A tyrosine on a beta strand is the only aromatic side chain at this binding site, where it keeps company with acidic, basic and aliphatic residues. The target is a DUF2283 domain-containing protein from Pseudonocardiaceae, possibly just one domain of it, and the binder is a helical miniprotein of 92 residues. Every structure and binding outcome here comes from computation, and none has been measured.

Target sequence: MNSKWPVVEVDNEANAAYIGFSERSGRIASDSIPVRSKQGDVIALLDFGPDGQLLGVELLDARKQVPDALRDRIRYLPAEPPGESS

Starting binder sequence: SRRDLLFLLTMLRRILFKLQRGEPGGLDPAEVVESARKDFQEAYDELVSKNADPRVVAAMGEAGQEVTAPGLTIEQRIELAKEWIAREEARL

In silico complex, binder last:
């Protein structure tokens, strides 16, 4: 594994996660496209930048949706402070 | 209804997470706020389009107006979003 990406941020209280694919995932999406269940509930969103690049994925049912393969990439929120005032 | 309230809370938490990315060292706060305004509008429009619980529709609209009001710092917006989440969670 030659980079810190993807990074998965998880909020266990909200049962939500964000998968960021590069340092660009720290940029504001220009378009967030909802993904819906068969029942019509929004269960995820795809975040795209202004140039159309995929920035990340918002997951709104993290316990179900975050794959085991990404477990080593998870950072839980609230995050442990890495060195004060970082 | 409970389903509508859960949608409201999901959108508020999503938007709170976005606002926190506008704190110092992060994204441009002005861009974050404009993006949050769009998110609030879209969530509001969805609730209206599905004829959701009127109390939830009103809460979504009011939260959007308060959190994205002009003249607030990003930190003030974050605190307002947290207050809205706590208030609406108490209704579950």
């Amino acid at each position: 594994m030659n980079s810190k990406w993807p990074v998965v941020e998880v909020d266990n209280e909200a049962n939500a996660a964000y998968i960021g694919f590069s340092e660009r995932s720290g940029r504001i999406a220009s378009d967030s496209i909802p993904v819906r269940s068969k029942q019509g509930d929004v269960i995820a969103l795809l975040d795209f930048g202004p140039d159309g690049q995929l920035l990340g994925v918002e997951l709104l049912d993290a316990r179900k949706q975050v794959p085991d393969a990404l477990r080593d990439r998870i950072r839980y929120l609230p995050a442990e402070p890495p060195g004060e005032s970082s | 209804s409970r389903r509508d309230l859960l949608f409201l809370l999901t959108m508020l938490r999503r938007i709170l997470f976005k606002l926190q990315r506008g704190e110092p060292g992060g994204l441009d706060p002005a861009e974050v706020v404009e993006s949050a305004r769009k998110d609030f509008q879209e969530a509001y429009d969805e609730l209206v389009s599905k004829n959701a619980d009127p109390r939830v529709v009103a809460a979504m609209g009011e939260a959007g107006q308060e959190v994205t009001a002009p003249g607030l710092t990003i930190e003030q917006r974050i605190e307002l979003a947290k207050e809205w989440i706590a208030r609406e969670e108490a209704r579950l």

The binder's first helix lies against the target's strands and neighbouring loops, close to that tyrosine, Tyr18. Every mutation is in the binder, and each variant is built on and compared with the current lead, which at first is the starting design.

Q: Would Leu27Ile together with Glu31Lys strengthen how the binder grips the target?

A: No, the predicted grip weakens, and the pair is dropped. In the lead, Leu27 sits in a loop and rests against the target's Gly26 and Arg27, while Glu31, in the second helix, only grazes the target's Ile28. The variant cannot be placed reliably on the target. Branching nearer the backbone or reversing a charge could be responsible, but the two cannot be separated here.

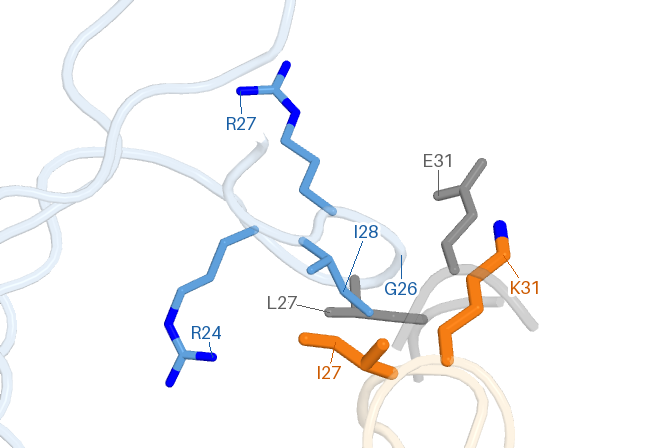
Leu27Ile and Glu31Lys near the target's Gly26, Arg27 and Ile28, with old side chains in gray, new ones in orange and target residues in blue. In every panel, a dashed line is a polar contact in that particular model; the text goes by what most predictions agree on, which may be fewer bonds.

Q: How does Arg14Phe look for binding?

A: Very poor: predicted binding deteriorates sharply. Arg14, in the first helix, lies against the target's Leu45 and Glu58 and forms a salt bridge with Glu58. With phenylalanine, no dependable complex emerges. A ring offers greasy surface but no positive charge, so it probably leaves the target's carboxylate without a partner.

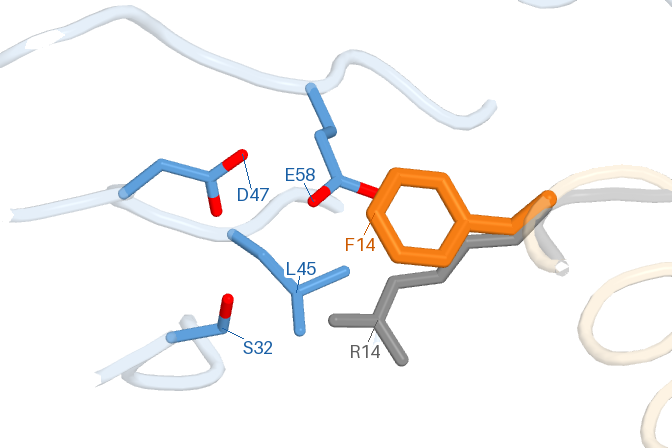
Arg14Phe, laid onto the earlier design's pose, with the target's Ser32, Leu45, Asp47 and Glu58.

Q: Can the Arg13Ile variant out-bind the current lead?

A: No, it is predicted to fall far short. Arg13, also in the first helix, leans on the target's Ala14, and with isoleucine the binder's position becomes uncertain. That modest contact hardly explains so large a loss, though a positive charge may suit this acidic part of the target.

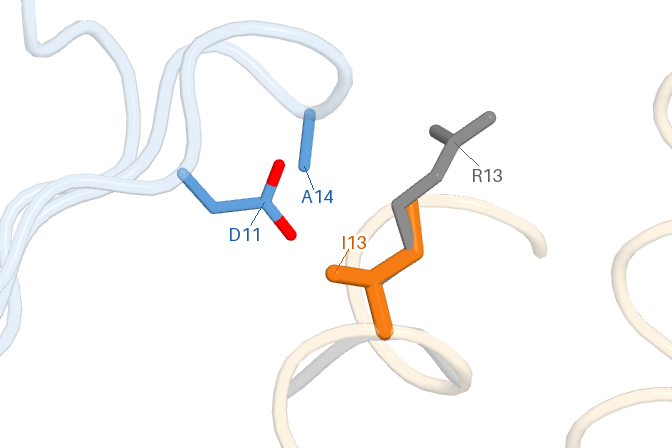
Arg13Ile, laid onto the earlier design's pose, with the target's Asp11 and Ala14.

Q: Would Arg21Glu tighten the binder's hold?

A: No, the modelled hold is far weaker. Arg21, late in the first helix, only brushes the target's Tyr18, Ser25 and Gly26, yet the glutamate variant finds no convincing fit. The charge reversal may matter more than those light contacts, since the target's own Glu9 lies nearby and would repel another acid.

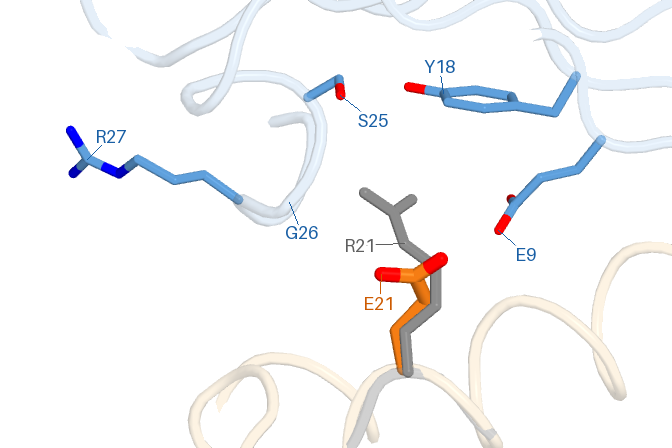
Arg21Glu, laid onto the earlier design's pose, with the target's Glu9, Tyr18, Ser25, Gly26 and Arg27.

Q: What does Leu27His do for binding?

A: It is promising: predicted binding improves, and this variant becomes the current lead. The loop leucine's packing with the target's Gly26 and Arg27 disappears, and histidine makes no lasting contact in its place. Instead, the binder shifts. Its Arg21 now meets the target's Leu77, its Glu23 meets the target's Gly26, and its own Gly26 forms a backbone-to-backbone hydrogen bond with that same target glycine. The benefit seems to come from this reseating.

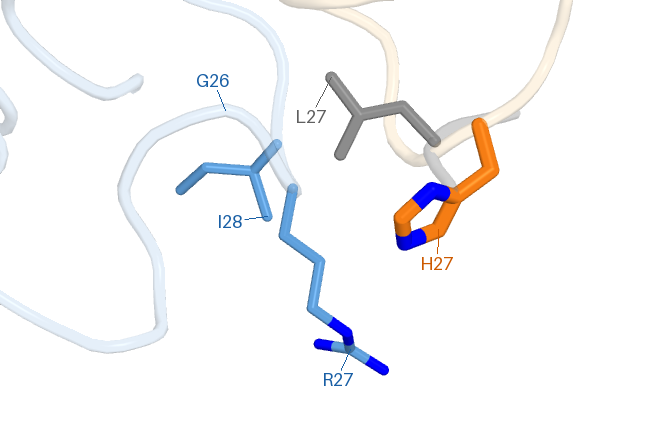
Leu27His with the target's Gly26, Arg27 and Ile28.

Q: Can the Met11Leu variant bind better than the current lead?

A: No, it falls well short in the prediction. Met11, in the first helix, has only glancing contact with the target's Leu60, but the leucine variant has no trustworthy docking position. The contacts do not account for this; perhaps a branched side chain fits less easily than flexible methionine.

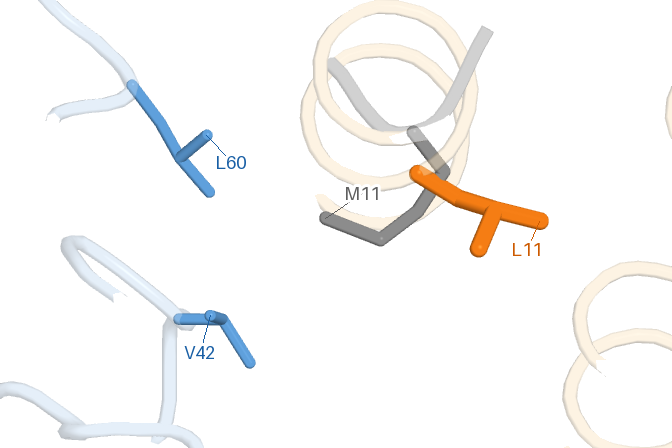
Met11Leu with the target's Val42 and Leu60.

Q: Would Pro24Leu together with Asp53Pro strengthen the grip?

A: Yes, computed binding strengthens, and both mutations join the current lead. Pro24, at the end of the first helix, skims the target's Gly26 and Ile28, whereas leucine settles against the target's Leu77, a natural hydrophobic pairing. Position 53, in a loop, has no consistent contact before or after.

The binder's Arg21 trades its packing on the target's Leu77 for a hydrogen bond to the backbone of the target's Ser25. The binder's His27 now packs and hydrogen-bonds at the target's Gly26, where the binder's Glu23 and Gly26 let go. Neither mutation can be credited alone.

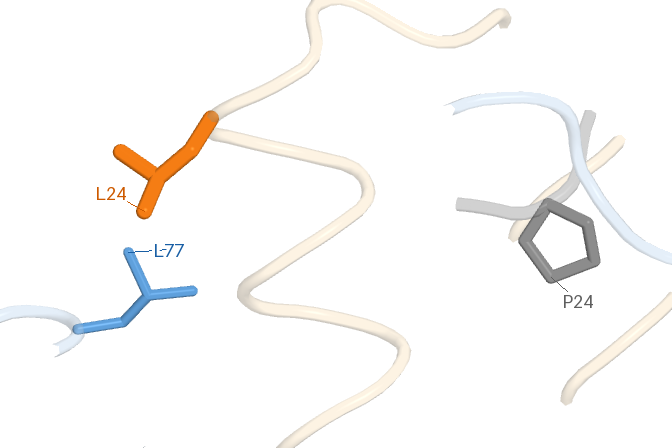
Pro24Leu with the target's Leu77, the old binder laid onto the new pose.

Q: How does Arg14Val look for binding?

A: Very poor, with a steep drop in predicted binding. In the current lead, Arg14 lies along the target's Leu45 and Leu60 while pairing with its Glu58. The valine variant yields no reliable complex. Arginine supplies a long hydrocarbon stem and a charged tip, and valine probably fails to replace either.

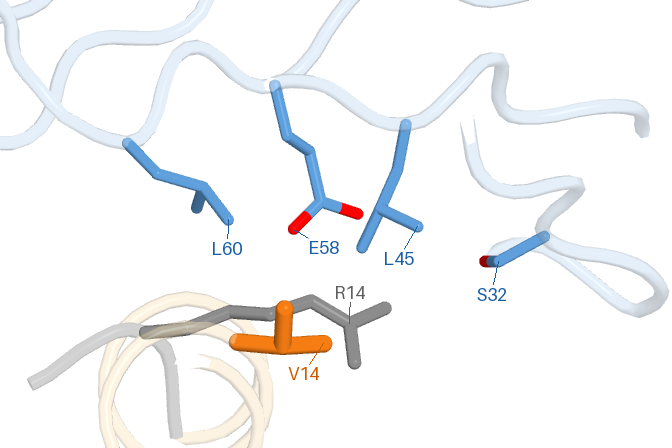
Arg14Val with the target's Ser32, Leu45, Glu58 and Leu60.

Q: Can the Phe17Leu variant out-bind the current lead?

A: No, it is expected to fall short. Phe17, in the first helix, spreads across the target's Glu9, Asp11, Ala16, Ala17 and Tyr18, all on strands. Leucine keeps only the alanine contacts. Hydrophobicity alone appears insufficient here, as the broad ring covers surface that leucine cannot reach.

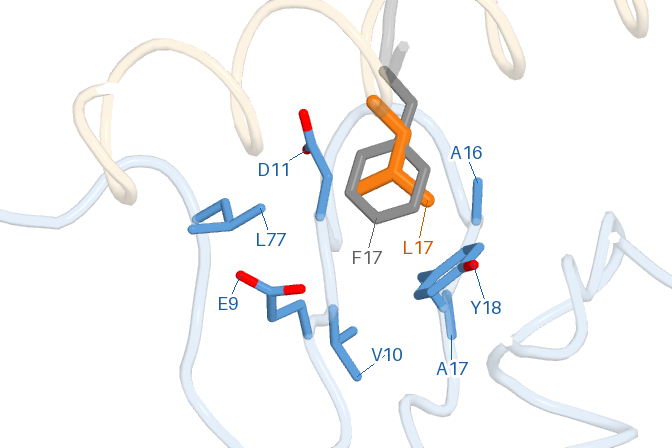
Phe17Leu with the target's Glu9, Asp11, Ala16, Ala17, Tyr18 and Leu77.

Q: Would Arg14Phe, made in the current lead, strengthen the grip?

A: No, the predicted grip is again far weaker. The mutation removes the arginine that touches the target's Leu45 and Leu60 and bridges to its Glu58, and the binder's placement becomes doubtful. Both a large and a small hydrophobic residue fare badly here, which points to the salt bridge as the likely missing ingredient.

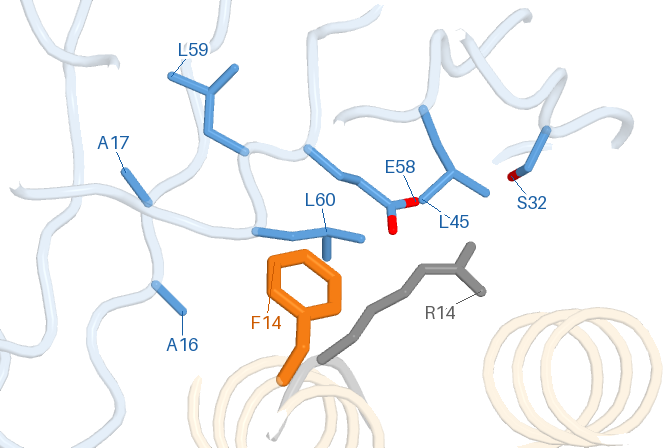
Arg14Phe with the target's Ser32, Leu45, Glu58 and Leu60.

Q: How does Gln20Val look for binding?

A: Unremarkable: modelled binding is about unchanged, and the mutation is not kept. Gln20, in the first helix, hydrogen-bonds to the target's Asp11, while valine merely grazes that residue and the target's Leu77. Elsewhere, the binder's Arg21 and Ser35 gain packing with the target's Leu77 and Ile28, respectively, which may offset the lost bond.

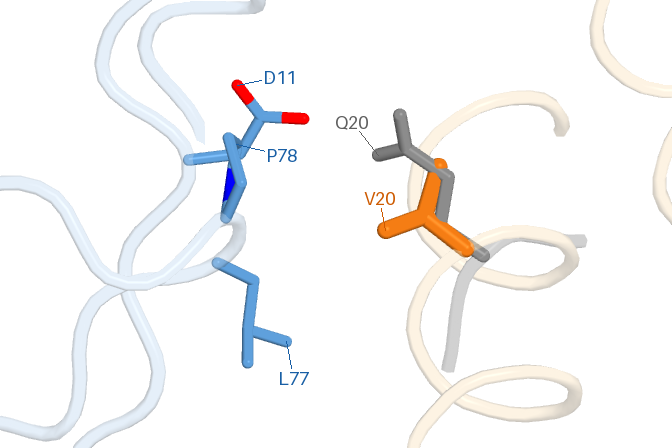
Gln20Val with the target's Asp11, Leu77 and Pro78.

Q: Can the Gly22Phe variant out-bind the current lead?

A: Yes, the prediction says it can, and it takes over as the current lead. Gly22, near the end of the first helix, has no side chain and no stable contact. Phenylalanine reaches the target's loop residues Arg27 and Ile28, whose hydrocarbon portions suit an aromatic ring. That gain apparently outweighs the packing lost between the binder's Leu24 and the target's Leu77, and between the binder's His27 and the target's Gly26.

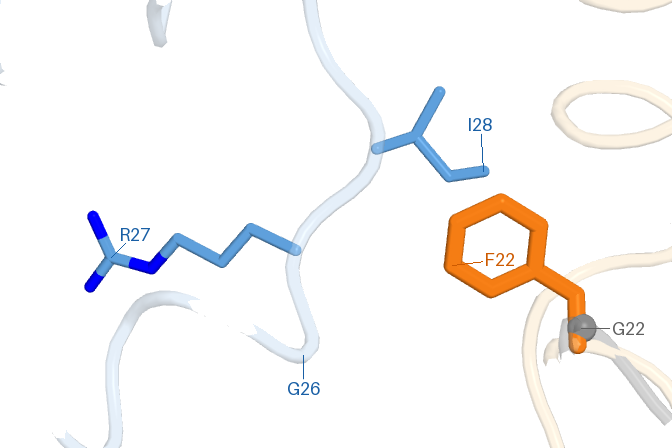
Gly22Phe with the target's Gly26, Arg27 and Ile28.

Q: Would Lys38Arg firm up the binder's hold?

A: No, predicted binding stays roughly where it was, so lysine remains. Lys38, in the second helix, hydrogen-bonds to the backbone of the target's Ser30, and arginine bonds to the backbone of neighbouring Ala29 instead. One long, basic donor seems to serve about as well as the other.

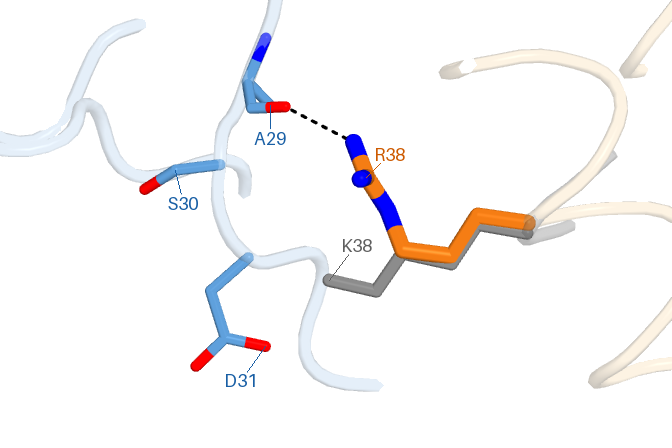
Lys38Arg with the target's Ala29, Ser30 and Asp31.

Q: What does Glu31Trp do for binding?

A: It does poorly: computed binding deteriorates greatly. Tryptophan turns the glutamate's faint touch on the target's Ile28 into real packing. However, the binder's Phe22 loses its own contact with Ile28, and the binder's Arg21 and His27 lose their hydrogen bonds to the backbone of the target's Ser25 and Gly26. The new contact seems to come at the expense of a better arrangement.

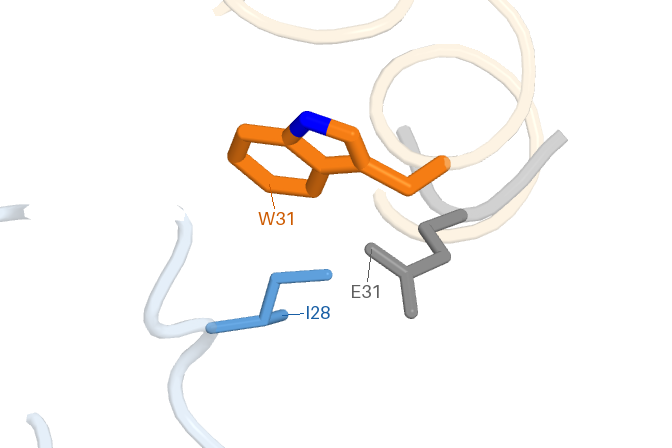
Glu31Trp with the target's Ile28.

Q: Can the Phe7Trp variant bind better than the current lead?

A: No, it is predicted to lag far behind. Either ring, early in the first helix, scarcely reaches the target's Val42. Farther along, the binder's Leu24 regains the target's Leu77, and the binder's His27 replaces Phe22 against the target's Arg27. These exchanges do not clearly explain the size of the loss.

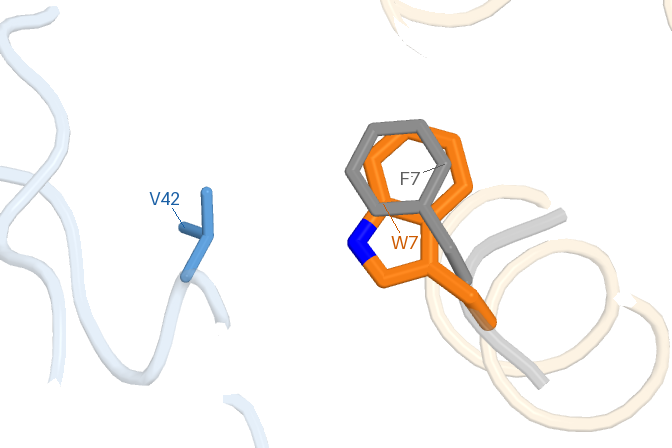
Phe7Trp with the target's Val42.

Q: Would Glu31Leu together with Glu46Val strengthen the grip?

A: No, the expected grip is much weaker. Both positions are in the second helix, where Glu31 lightly touches the target's Ile28 and Glu46 forms a salt bridge with the target's Arg36. The variant settles into no credible pose. Losing the bridge is a plausible cost, but every variant that replaces Glu31 has also done worse, so the blame cannot be assigned.

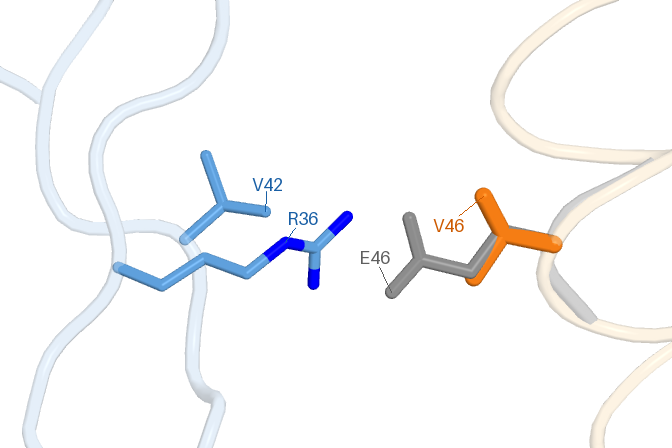
Glu46Val, laid onto the earlier design's pose, with the target's Arg36 and Val42.

Q: How does Gln20Lys look for binding?

A: Promising: predicted binding improves, and the variant becomes the current lead. By now Gln20 only brushes the target's Asp11 and Leu77. Lysine packs against Asp11 and forms salt bridges with both it and the target's Glu13, while the binder's Lys82 also comes to rest against Glu13. Since neutral valine only tied at this position, the positive charge is the likely advantage.

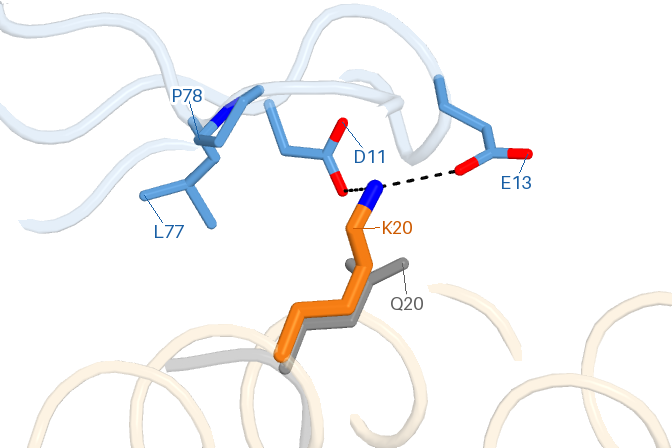
Gln20Lys with the target's Asp11, Glu13, Leu77 and Pro78.

The best design overall carries Gln20Lys, Gly22Phe, Pro24Leu, Leu27His and Asp53Pro. It is predicted to bind far better than the starting design, and its interface is modelled with confidence.

Final binder sequence: SRRDLLFLLTMLRRILFKLKRFELGGHDPAEVVESARKDFQEAYDELVSKNAPPRVVAAMGEAGQEVTAPGLTIEQRIELAKEWIAREEARL

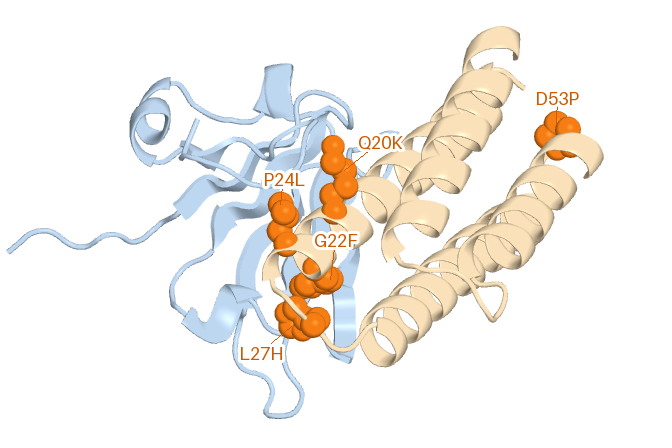
The whole final complex, with the target in pale blue, the binder in pale orange and side chains that differ from the start as orange spheres.

So what does this target want from a binder? The predictions favor a first helix that presents long, basic side chains to the target's acids. The binder's Arg14 pairs with the target's Glu58 while lying along Leu45 and Leu60, Lys20 pairs with the target's Asp11 and Glu13, and Arg21 reaches the target's Glu9, Tyr18 and Ser25 backbone. The binder's Arg13, beside the target's Ala14, also appears worth keeping. Further salt bridges, none tested alone, link the binder's Arg3, Glu46 and Lys82 to the target's Asp41, Arg36 and Glu13, respectively.

They also favor well-placed rings: the binder's Phe17 over the strand surface around the target's Tyr18, and Phe22 against the target's Arg27 and Ile28. In the final model, the binder's Leu24 covers the target's Leu77 and Pro78, and His27 hydrogen-bonds to the backbone of the target's Gly26. Binder position 38 accepts lysine or arginine.

The predictions argue against hydrophobic replacements at binder positions 13 and 14, an acid at 21, and a smaller side chain at 17. They also favor leaving the binder's Phe7, Met11 and Glu31 alone, because a residue that hardly touches the target is not necessarily free to change.